The target was a bacterial PqqD family protein, with this sequence: MLMLSSTVSIKHEEENYMLFDNSNGNIYKINEVSHKILSLCDGENSNENIILSLTNEFDVAKADVKKDFNDLIKILLNKQYIYDNDN

The starting antibody Fv, numbered sequentially along each chain, was: VH: EVQLVESGGGVVQPGRSLRLSCAASGFTFSDYAMHWVRQAPGKGLEWVAVISNDGKNKYYADSVKGRFTISRDNSKSTLYLQMNNLRAEDTAVYYCARELQPEGFASIDAAFVMEYWGQGTLVTVSS VL: QSVLTQPPSVSAAPGQKVTISCSGSSSNKILKSVSWYQQLPGTAPKLLIYDDDARPSGIPDRFSGSKSGTSATLGITGLQTGDEADYYCGTHENSFSRVVFGGGTKLTVL

Structure prediction before any mutation:
Amino acid sequence: MLMLSSTVSIKHEEENYMLFDNSNGNIYKINEVSHKILSLCDGENSNENIILSLTNEFDVAKADVKKDFNDLIKILLNKQYIYDNDN
Amino acid sequence: EVQLVESGGGVVQPGRSLRLSCAASGFTFSDYAMHWVRQAPGKGLEWVAVISNDGKNKYYADSVKGRFTISRDNSKSTLYLQMNNLRAEDTAVYYCARELQPEGFASIDAAFVMEYWGQGTLVTVSS
Amino acid sequence: QSVLTQPPSVSAAPGQKVTISCSGSSSNKILKSVSWYQQLPGTAPKLLIYDDDARPSGIPDRFSGSKSGTSATLGITGLQTGDEADYYCGTHENSFSRVVFGGGTKLTVL
Repeated sequence: MLMLSSTVSIKHEEENYMLFDNSNGNIYKINEVSHKILSLCDGENSNENIILSLTNEFDVAKADVKKDFNDLIKILLNKQYIYDNDN
Repeated sequence: EVQLVESGGGVVQPGRSLRLSCAASGFTFSDYAMHWVRQAPGKGLEWVAVISNDGKNKYYADSVKGRFTISRDNSKSTLYLQMNNLRAEDTAVYYCARELQPEGFASIDAAFVMEYWGQGTLVTVSS
Repeated sequence: QSVLTQPPSVSAAPGQKVTISCSGSSSNKILKSVSWYQQLPGTAPKLLIYDDDARPSGIPDRFSGSKSGTSATLGITGLQTGDEADYYCGTHENSFSRVVFGGGTKLTVL
């Protein structure tokens, strides 16, 4: 199951959500959907449960949610901002 | 092909107003945040303002706050800069620029990266 | 006034390499994700590097970027006379509401 790395922080400032890379000082703007995904990356939610939660909350077709979820997770895994704790 | 074409530059007296336009084509304008950046003659780049893809979030450089207003009309694929109470230090070439990444349902952006730039339009504020 | 410091000029011969530095002011916490722009004489700026070291499509790999501590570096290898330009680093300030550019570096290829 996906977990947020301890090297990143998520913050809500005014109308914006941001991801902070505490290892190098970089800041990334994330949208509301990405913030929700990252809030569910706690080691206790399967990928399918996260997708279902998004489909319910944002009233969007499951296929579109799944595509955007998979694209984001690939980027976050490559940056090591999330990891899979399948142990 | 992505194209950004600025217009509306000219010579104006201090204290007057001017409205710049940036016509966008070759991409889905409503998916992208847009910027204005200026360059005084012989000087470096100075960021002016940004507007989100939906027009709801706007941010300005301190040097222009309260005087300039960024706006967009997504139905016309056009970005605007309303410049009021112009000063001599506002003299510059003004560029519009598109951010690198479109807004998606789930996205992570290297914020404020400007991939495509227009040719610029010259604004001269002179008595 | 720029919060990012770049050398005003650098020069090197064709075929050589050059680096251009970009340093934050006295606060180590302000140097966020760095981008680099090339401005050829009489033209609009062009994005070379974003996210410290990433190249957009169409930028050759002889352009490289790095960031360490409060400093970022643009590297250019295999210099060509067509590389003569002004180069700007860009980042955002502590407040997420402001973009800043360095003062620019004029590259001369001798």

All structures and outcomes described here were predicted by computation, and none has been tested experimentally.

The first candidate carried VL S33N, in CDR-L1, and computed binding went up. The serine had made a backbone hydrogen bond with target N26. Asparagine kept that bond, rested against N26 and added a hydrogen bond to the backbone of target I27. Its longer polar side chain seemed well suited to reaching the exposed edge of this strand, and the candidate became the current lead.

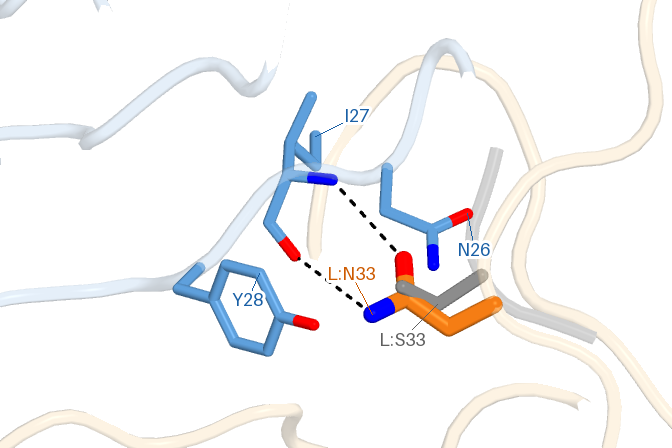
VL S33N beside target N26, I27 and Y28, with the old side chain in gray, the new one in orange and target residues in blue. Throughout, dashed lines are the polar contacts of just the one model drawn; the text goes by what most predictions agree on, which may be fewer bonds.

The neighbouring mutation VL K32G was predicted to bind better and was carried forward. Lysine had lain against target I27, whereas glycine only grazed target G25 and N26, and VL N33 lost its backbone hydrogen bond with N26. These losses did not explain the gain, although a more flexible loop may have settled more easily against the target.

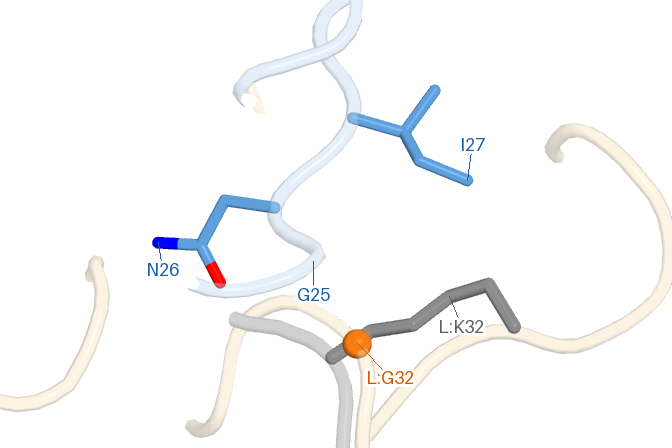
VL K32G with target G25, N26 and I27.

With VL N33L, computed binding fell sharply. Leucine touched target N26 and Y28 but could not replace the asparagine's hydrogen bond to the backbone of target I27. Target Y28 also lost its packing with VH A110 and VL D51, and the salt bridge from VL D51 to target K79 disappeared. Together with the serine comparison, this suggested that the position needed a polar group long enough to reach the strand.

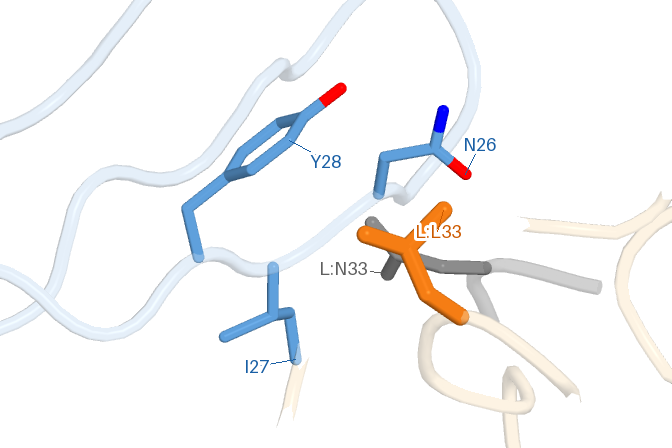
VL N33L with target N26, I27 and Y28.

The candidate bearing VL L31W, also in CDR-L1, was predicted to bind worse. Leucine had brushed target N24, G25 and N26, but tryptophan brushed only G25, and VH A110 came away from target Y28. The large ring apparently found no pocket to fill.

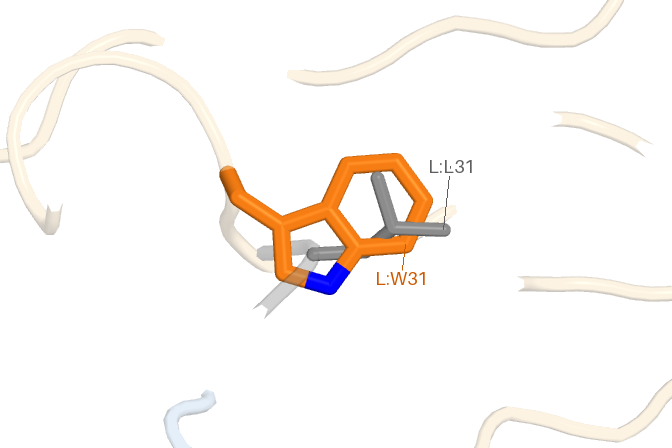
Close-up of VL L31W.

In CDR-H2, VH Y59F lowered computed binding. Tyrosine had only skimmed target N16, and phenylalanine sat more closely against it. Removing the hydroxyl may have left a nonpolar ring in polar surroundings, but the contacts gave no clear cause.

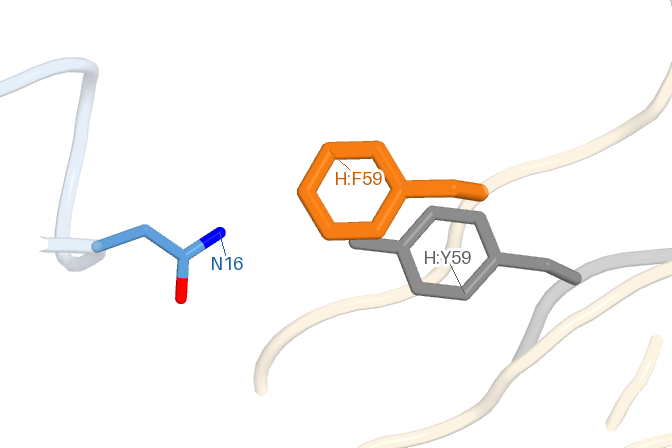
VH Y59F with target N16.

VH S107A, in CDR-H3, was predicted to bind much worse. Alanine retained backbone hydrogen bonds with target N31 and S34 and formed a backbone-to-backbone bond with N31, but the serine's side-chain bond to N31 was gone. Farther away, VL K67 lost its bond to the backbone of target N24, and VL H92 left target I27. The hydroxyl probably helped to position the loop, and with it the rest of the Fv.

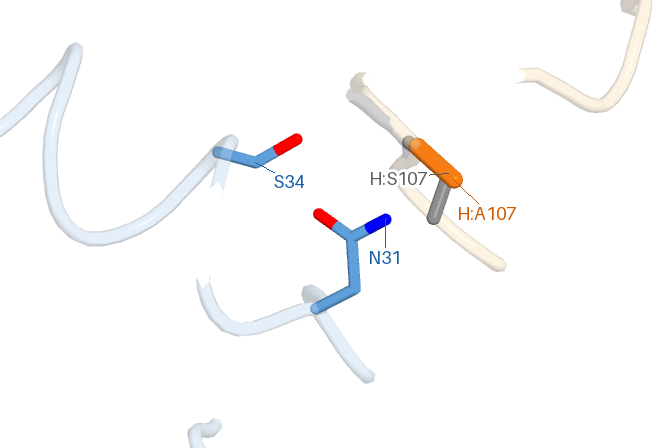
VH S107A with target N31 and S34.

Computed binding rose with VH D109G, farther along the same loop. Both residues paired backbone to backbone with target K29, so the aspartate side chain was unnecessary for that bond. With glycine, new interactions appeared: a salt bridge from VH E99 to target K29, a hydrogen bond from VH Y59 to target E13, and backbone pairing between VH S107 and target N31. VL F96 lost contact with target I27 and Y28, and VL K67 with target N24. Removing the side chain may have let the loop seat more closely, and this candidate became the current lead.

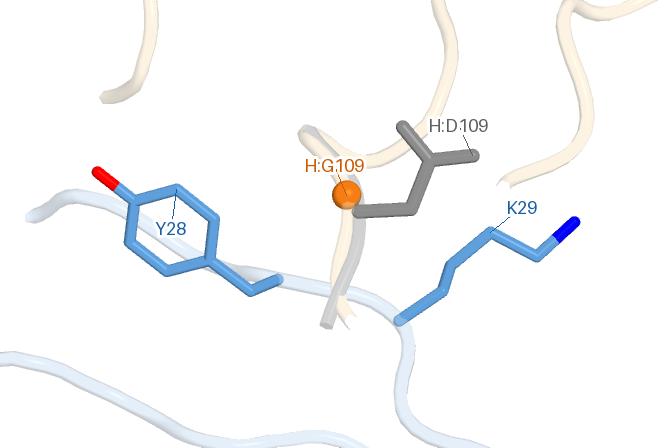
VH D109G with target Y28 and K29.

VL K29T, in CDR-L1, left computed binding essentially unchanged and was not retained. Neither residue made lasting contact with the target, which probably explained the indifference. A new contact between VH P102 and target K29 brought no evident benefit.

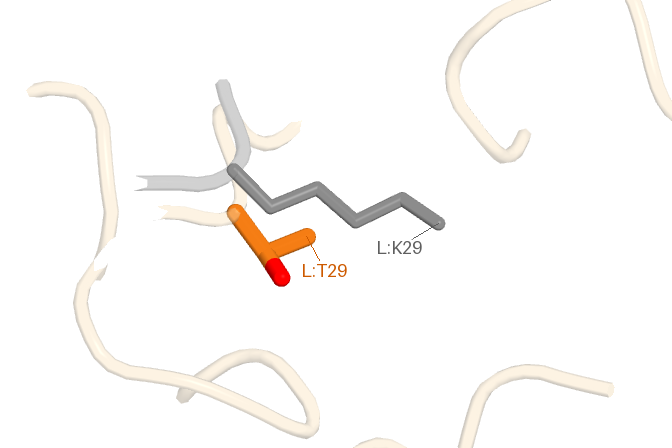
Close-up of VL K29T.

When VL H92Y was introduced into CDR-L3, computed binding went down. Histidine had rested on target I27, and tyrosine reached target M18 as well. However, target E13 lost its hydrogen bond with VH Y59 and its contact with VL F96, and target Y28 lost its hydrogen bond with VL D51. The larger ring seemed to gain its contact at its neighbours' expense.

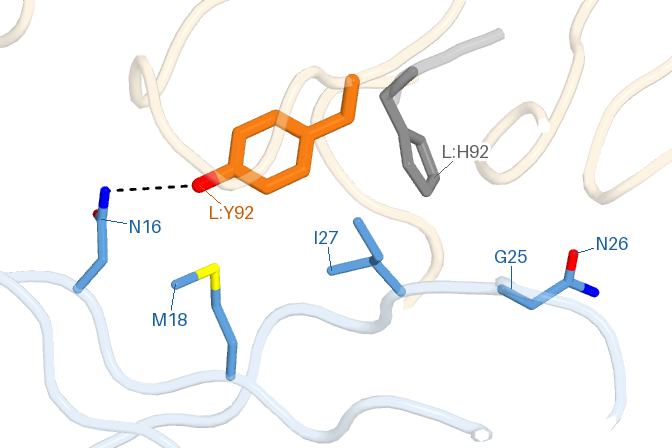
VL H92Y with target N16, M18, G25, N26 and I27.

Combining VH A33D, in CDR-H1, with VL H92Y gave about the same computed binding as the current lead, which stayed in place. Alanine had hardly reached target K29, whereas aspartate formed a salt bridge with it. The tyrosine, like the histidine, lay on target I27, while VL D52 lost its bond to target N26 and VL F96 left target E13 and M18. Since the tyrosine alone had been unfavorable, the salt bridge plausibly offset its cost.

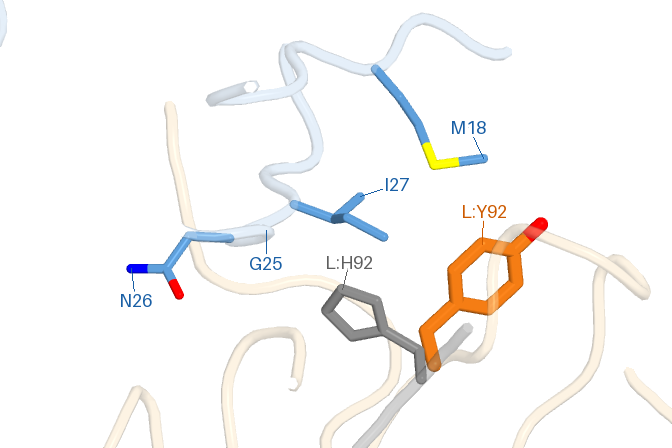
VL H92Y, one of the paired mutations, with target M18, G25, N26 and I27.

A large drop in computed binding followed VH F105R, in CDR-H3. Phenylalanine had nestled among target V33, F58, V60, V65 and D68, a mostly hydrophobic patch. Arginine kept the backbone hydrogen bond with target N31 but gave up this packing and brought a positive charge near target K67. Backbone bonds between VH S107 and target N31 were lost too. The loop had probably been deprived of an anchor, with charge repulsion adding to the penalty.

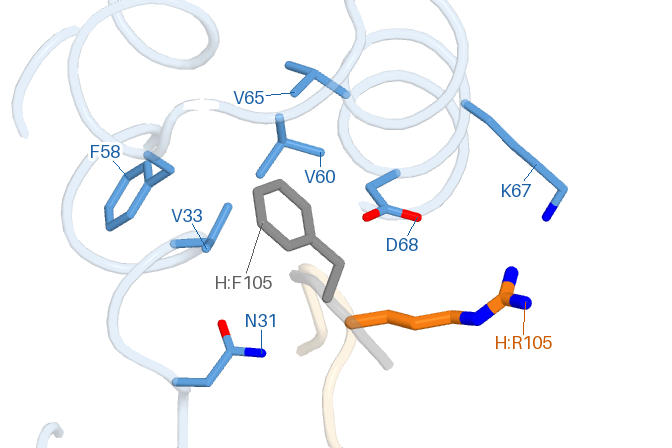
VH F105R with target N31, V33, F58, V60, V65, K67 and D68.

The candidate with VH I108L, also in CDR-H3, was predicted to bind far worse. Isoleucine had fitted among target Y28, I30, L72 and I75. Leucine kept only Y28 of these and shifted toward target L19 and K79, while VH A106 left target L72 and VH S107 lost its backbone pairing with target N31. Because the two side chains are isomers, the result suggested that this site depended on shape, particularly isoleucine's branch close to the backbone.

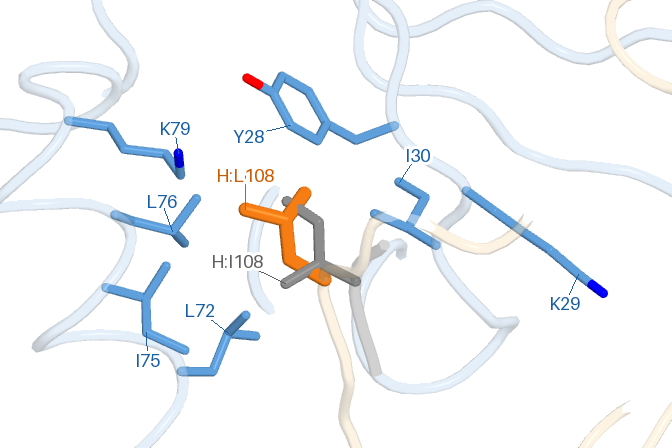
VH I108L with target Y28, K29, I30, L72, I75, L76 and K79.

VH Q101S, near the start of CDR-H3, reduced computed binding. Glutamine had formed a hydrogen bond with target K29, and the shorter serine made no persistent contact. VH A106 moved from target L72 to V33, and the bonds from VH Y59 to target E13 and between the backbones of VH S107 and target N31 were lost. The glutamine's reach may have helped to hold the loop in register.

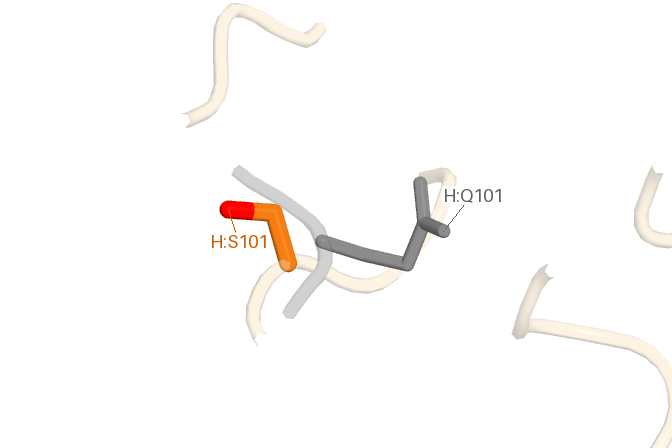
Close-up of VH Q101S, with the old binder laid onto the new pose.

On its own, VH A33D was predicted to bind better and gave the new current lead. A glancing contact with target K29 again became a salt bridge, this time without losses elsewhere. This supported the inference that an acidic partner for the lysine was favorable and that VL H92Y had masked its benefit.

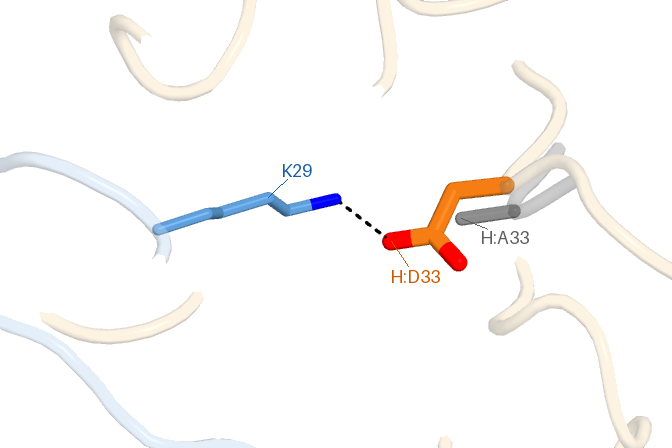
VH A33D with target K29.

Computed binding held steady with VL L31I, and the current lead was kept. Isoleucine, like leucine, only brushed target N24 and N26. This peripheral position appeared to accept either aliphatic shape, although it had not suited tryptophan.

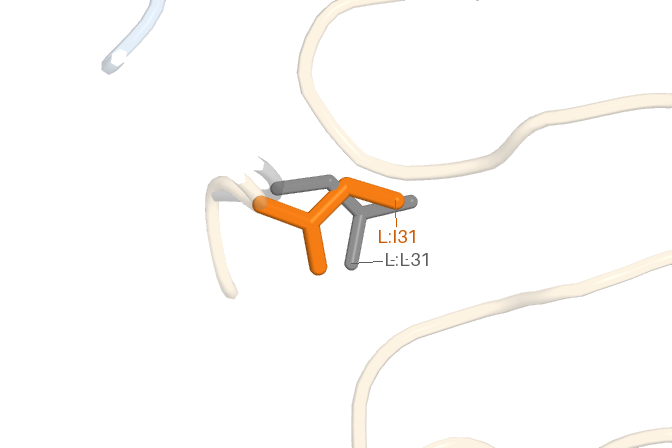
Close-up of VL L31I.

VH Y59N also made little difference to computed binding and was not adopted. Tyrosine's hydrogen bond to target E13 disappeared, and asparagine found no stable partner, so that bond seemed dispensable. Taken with the earlier phenylalanine result, this hinted that polarity mattered more here than any particular contact, though the two were tested in different leads.

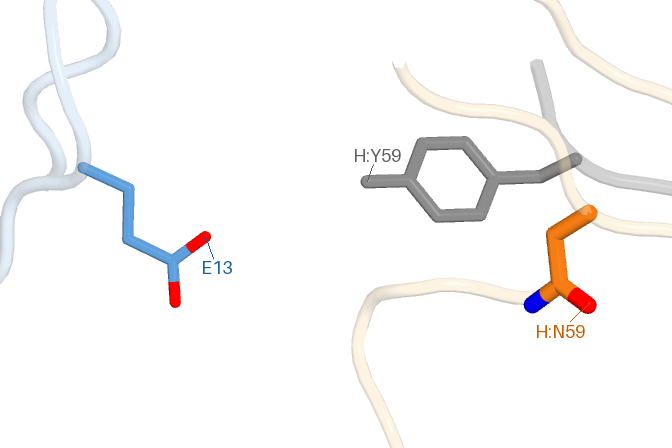
VH Y59N with target E13.

The pair VH A111L, in CDR-H3, and VL L31I raised computed binding, and both mutations were kept. Alanine had touched target I27 and paired with its backbone. Leucine gave up that bond but spread across target M18, I27 and K29, while VL I31 remained at the margin near target N24, G25 and N26. VL N33 gained a hydrogen bond to target Y28, whereas VH Y59, VH G104 and VL I30 lost their respective contacts with target E13, N31 and N24. As VL L31I alone had been neutral, the leucine's broader hydrophobic contact was the likelier cause, although it was never tested separately.

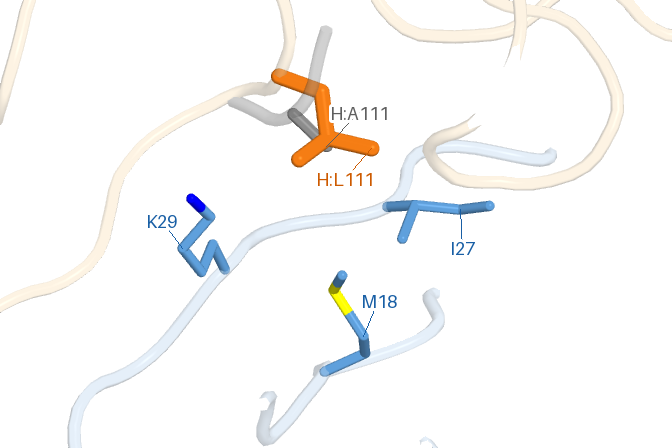
VH A111L with target M18, I27 and K29.

This candidate was the best overall. It had a confidently modelled interface and was predicted to bind far better than the starting design. It carried VH A33D, D109G and A111L, together with VL L31I, K32G and S33N: VH: EVQLVESGGGVVQPGRSLRLSCAASGFTFSDYDMHWVRQAPGKGLEWVAVISNDGKNKYYADSVKGRFTISRDNSKSTLYLQMNNLRAEDTAVYYCARELQPEGFASIGALFVMEYWGQGTLVTVSS VL: QSVLTQPPSVSAAPGQKVTISCSGSSSNKIIGNVSWYQQLPGTAPKLLIYDDDARPSGIPDRFSGSKSGTSATLGITGLQTGDEADYYCGTHENSFSRVVFGGGTKLTVL

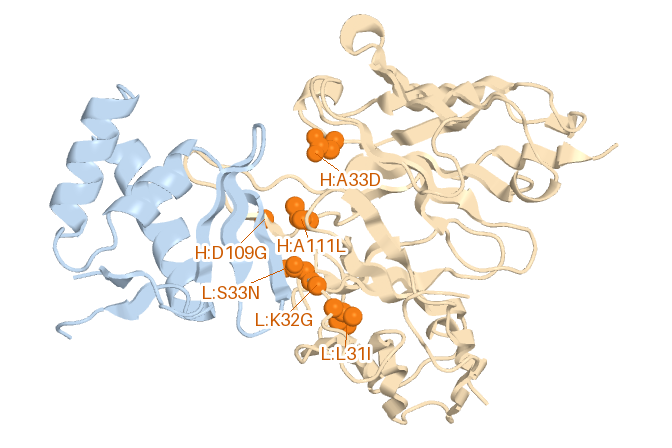
The final complex, with the target in pale blue, the binder in pale orange and side chains that differ from the start as orange spheres.

The predictions favored a binder whose CDR-H3 combined hydrophobic anchors with hydrogen bonds along the target's strand. That meant phenylalanine at VH 105 for the patch around target V33, F58, V60 and V65, isoleucine at VH 108 among target Y28, I30, L72 and I75, and probably leucine at VH 111 over target M18 and I27. Between them, serine was preferred at VH 107 to bond with target N31, and glycine at VH 109 to pair with the backbone of target K29. The side chain of that lysine was best served by aspartate at VH 33 and a long polar residue such as glutamine at VH 101.

On the light chain, the predictions favored glycine at VL 32 and asparagine at VL 33, beside target N26 to Y28. VL D51, D52 and K67 supplied further polar contacts with target N24, N26, Y28 and K79, but were never varied. The changes to avoid were a positive charge at VH 105, leucine in place of isoleucine at VH 108, nonpolar replacements at VH 107, VL 33 or VH 59, and larger rings at VL 31 or VL 92.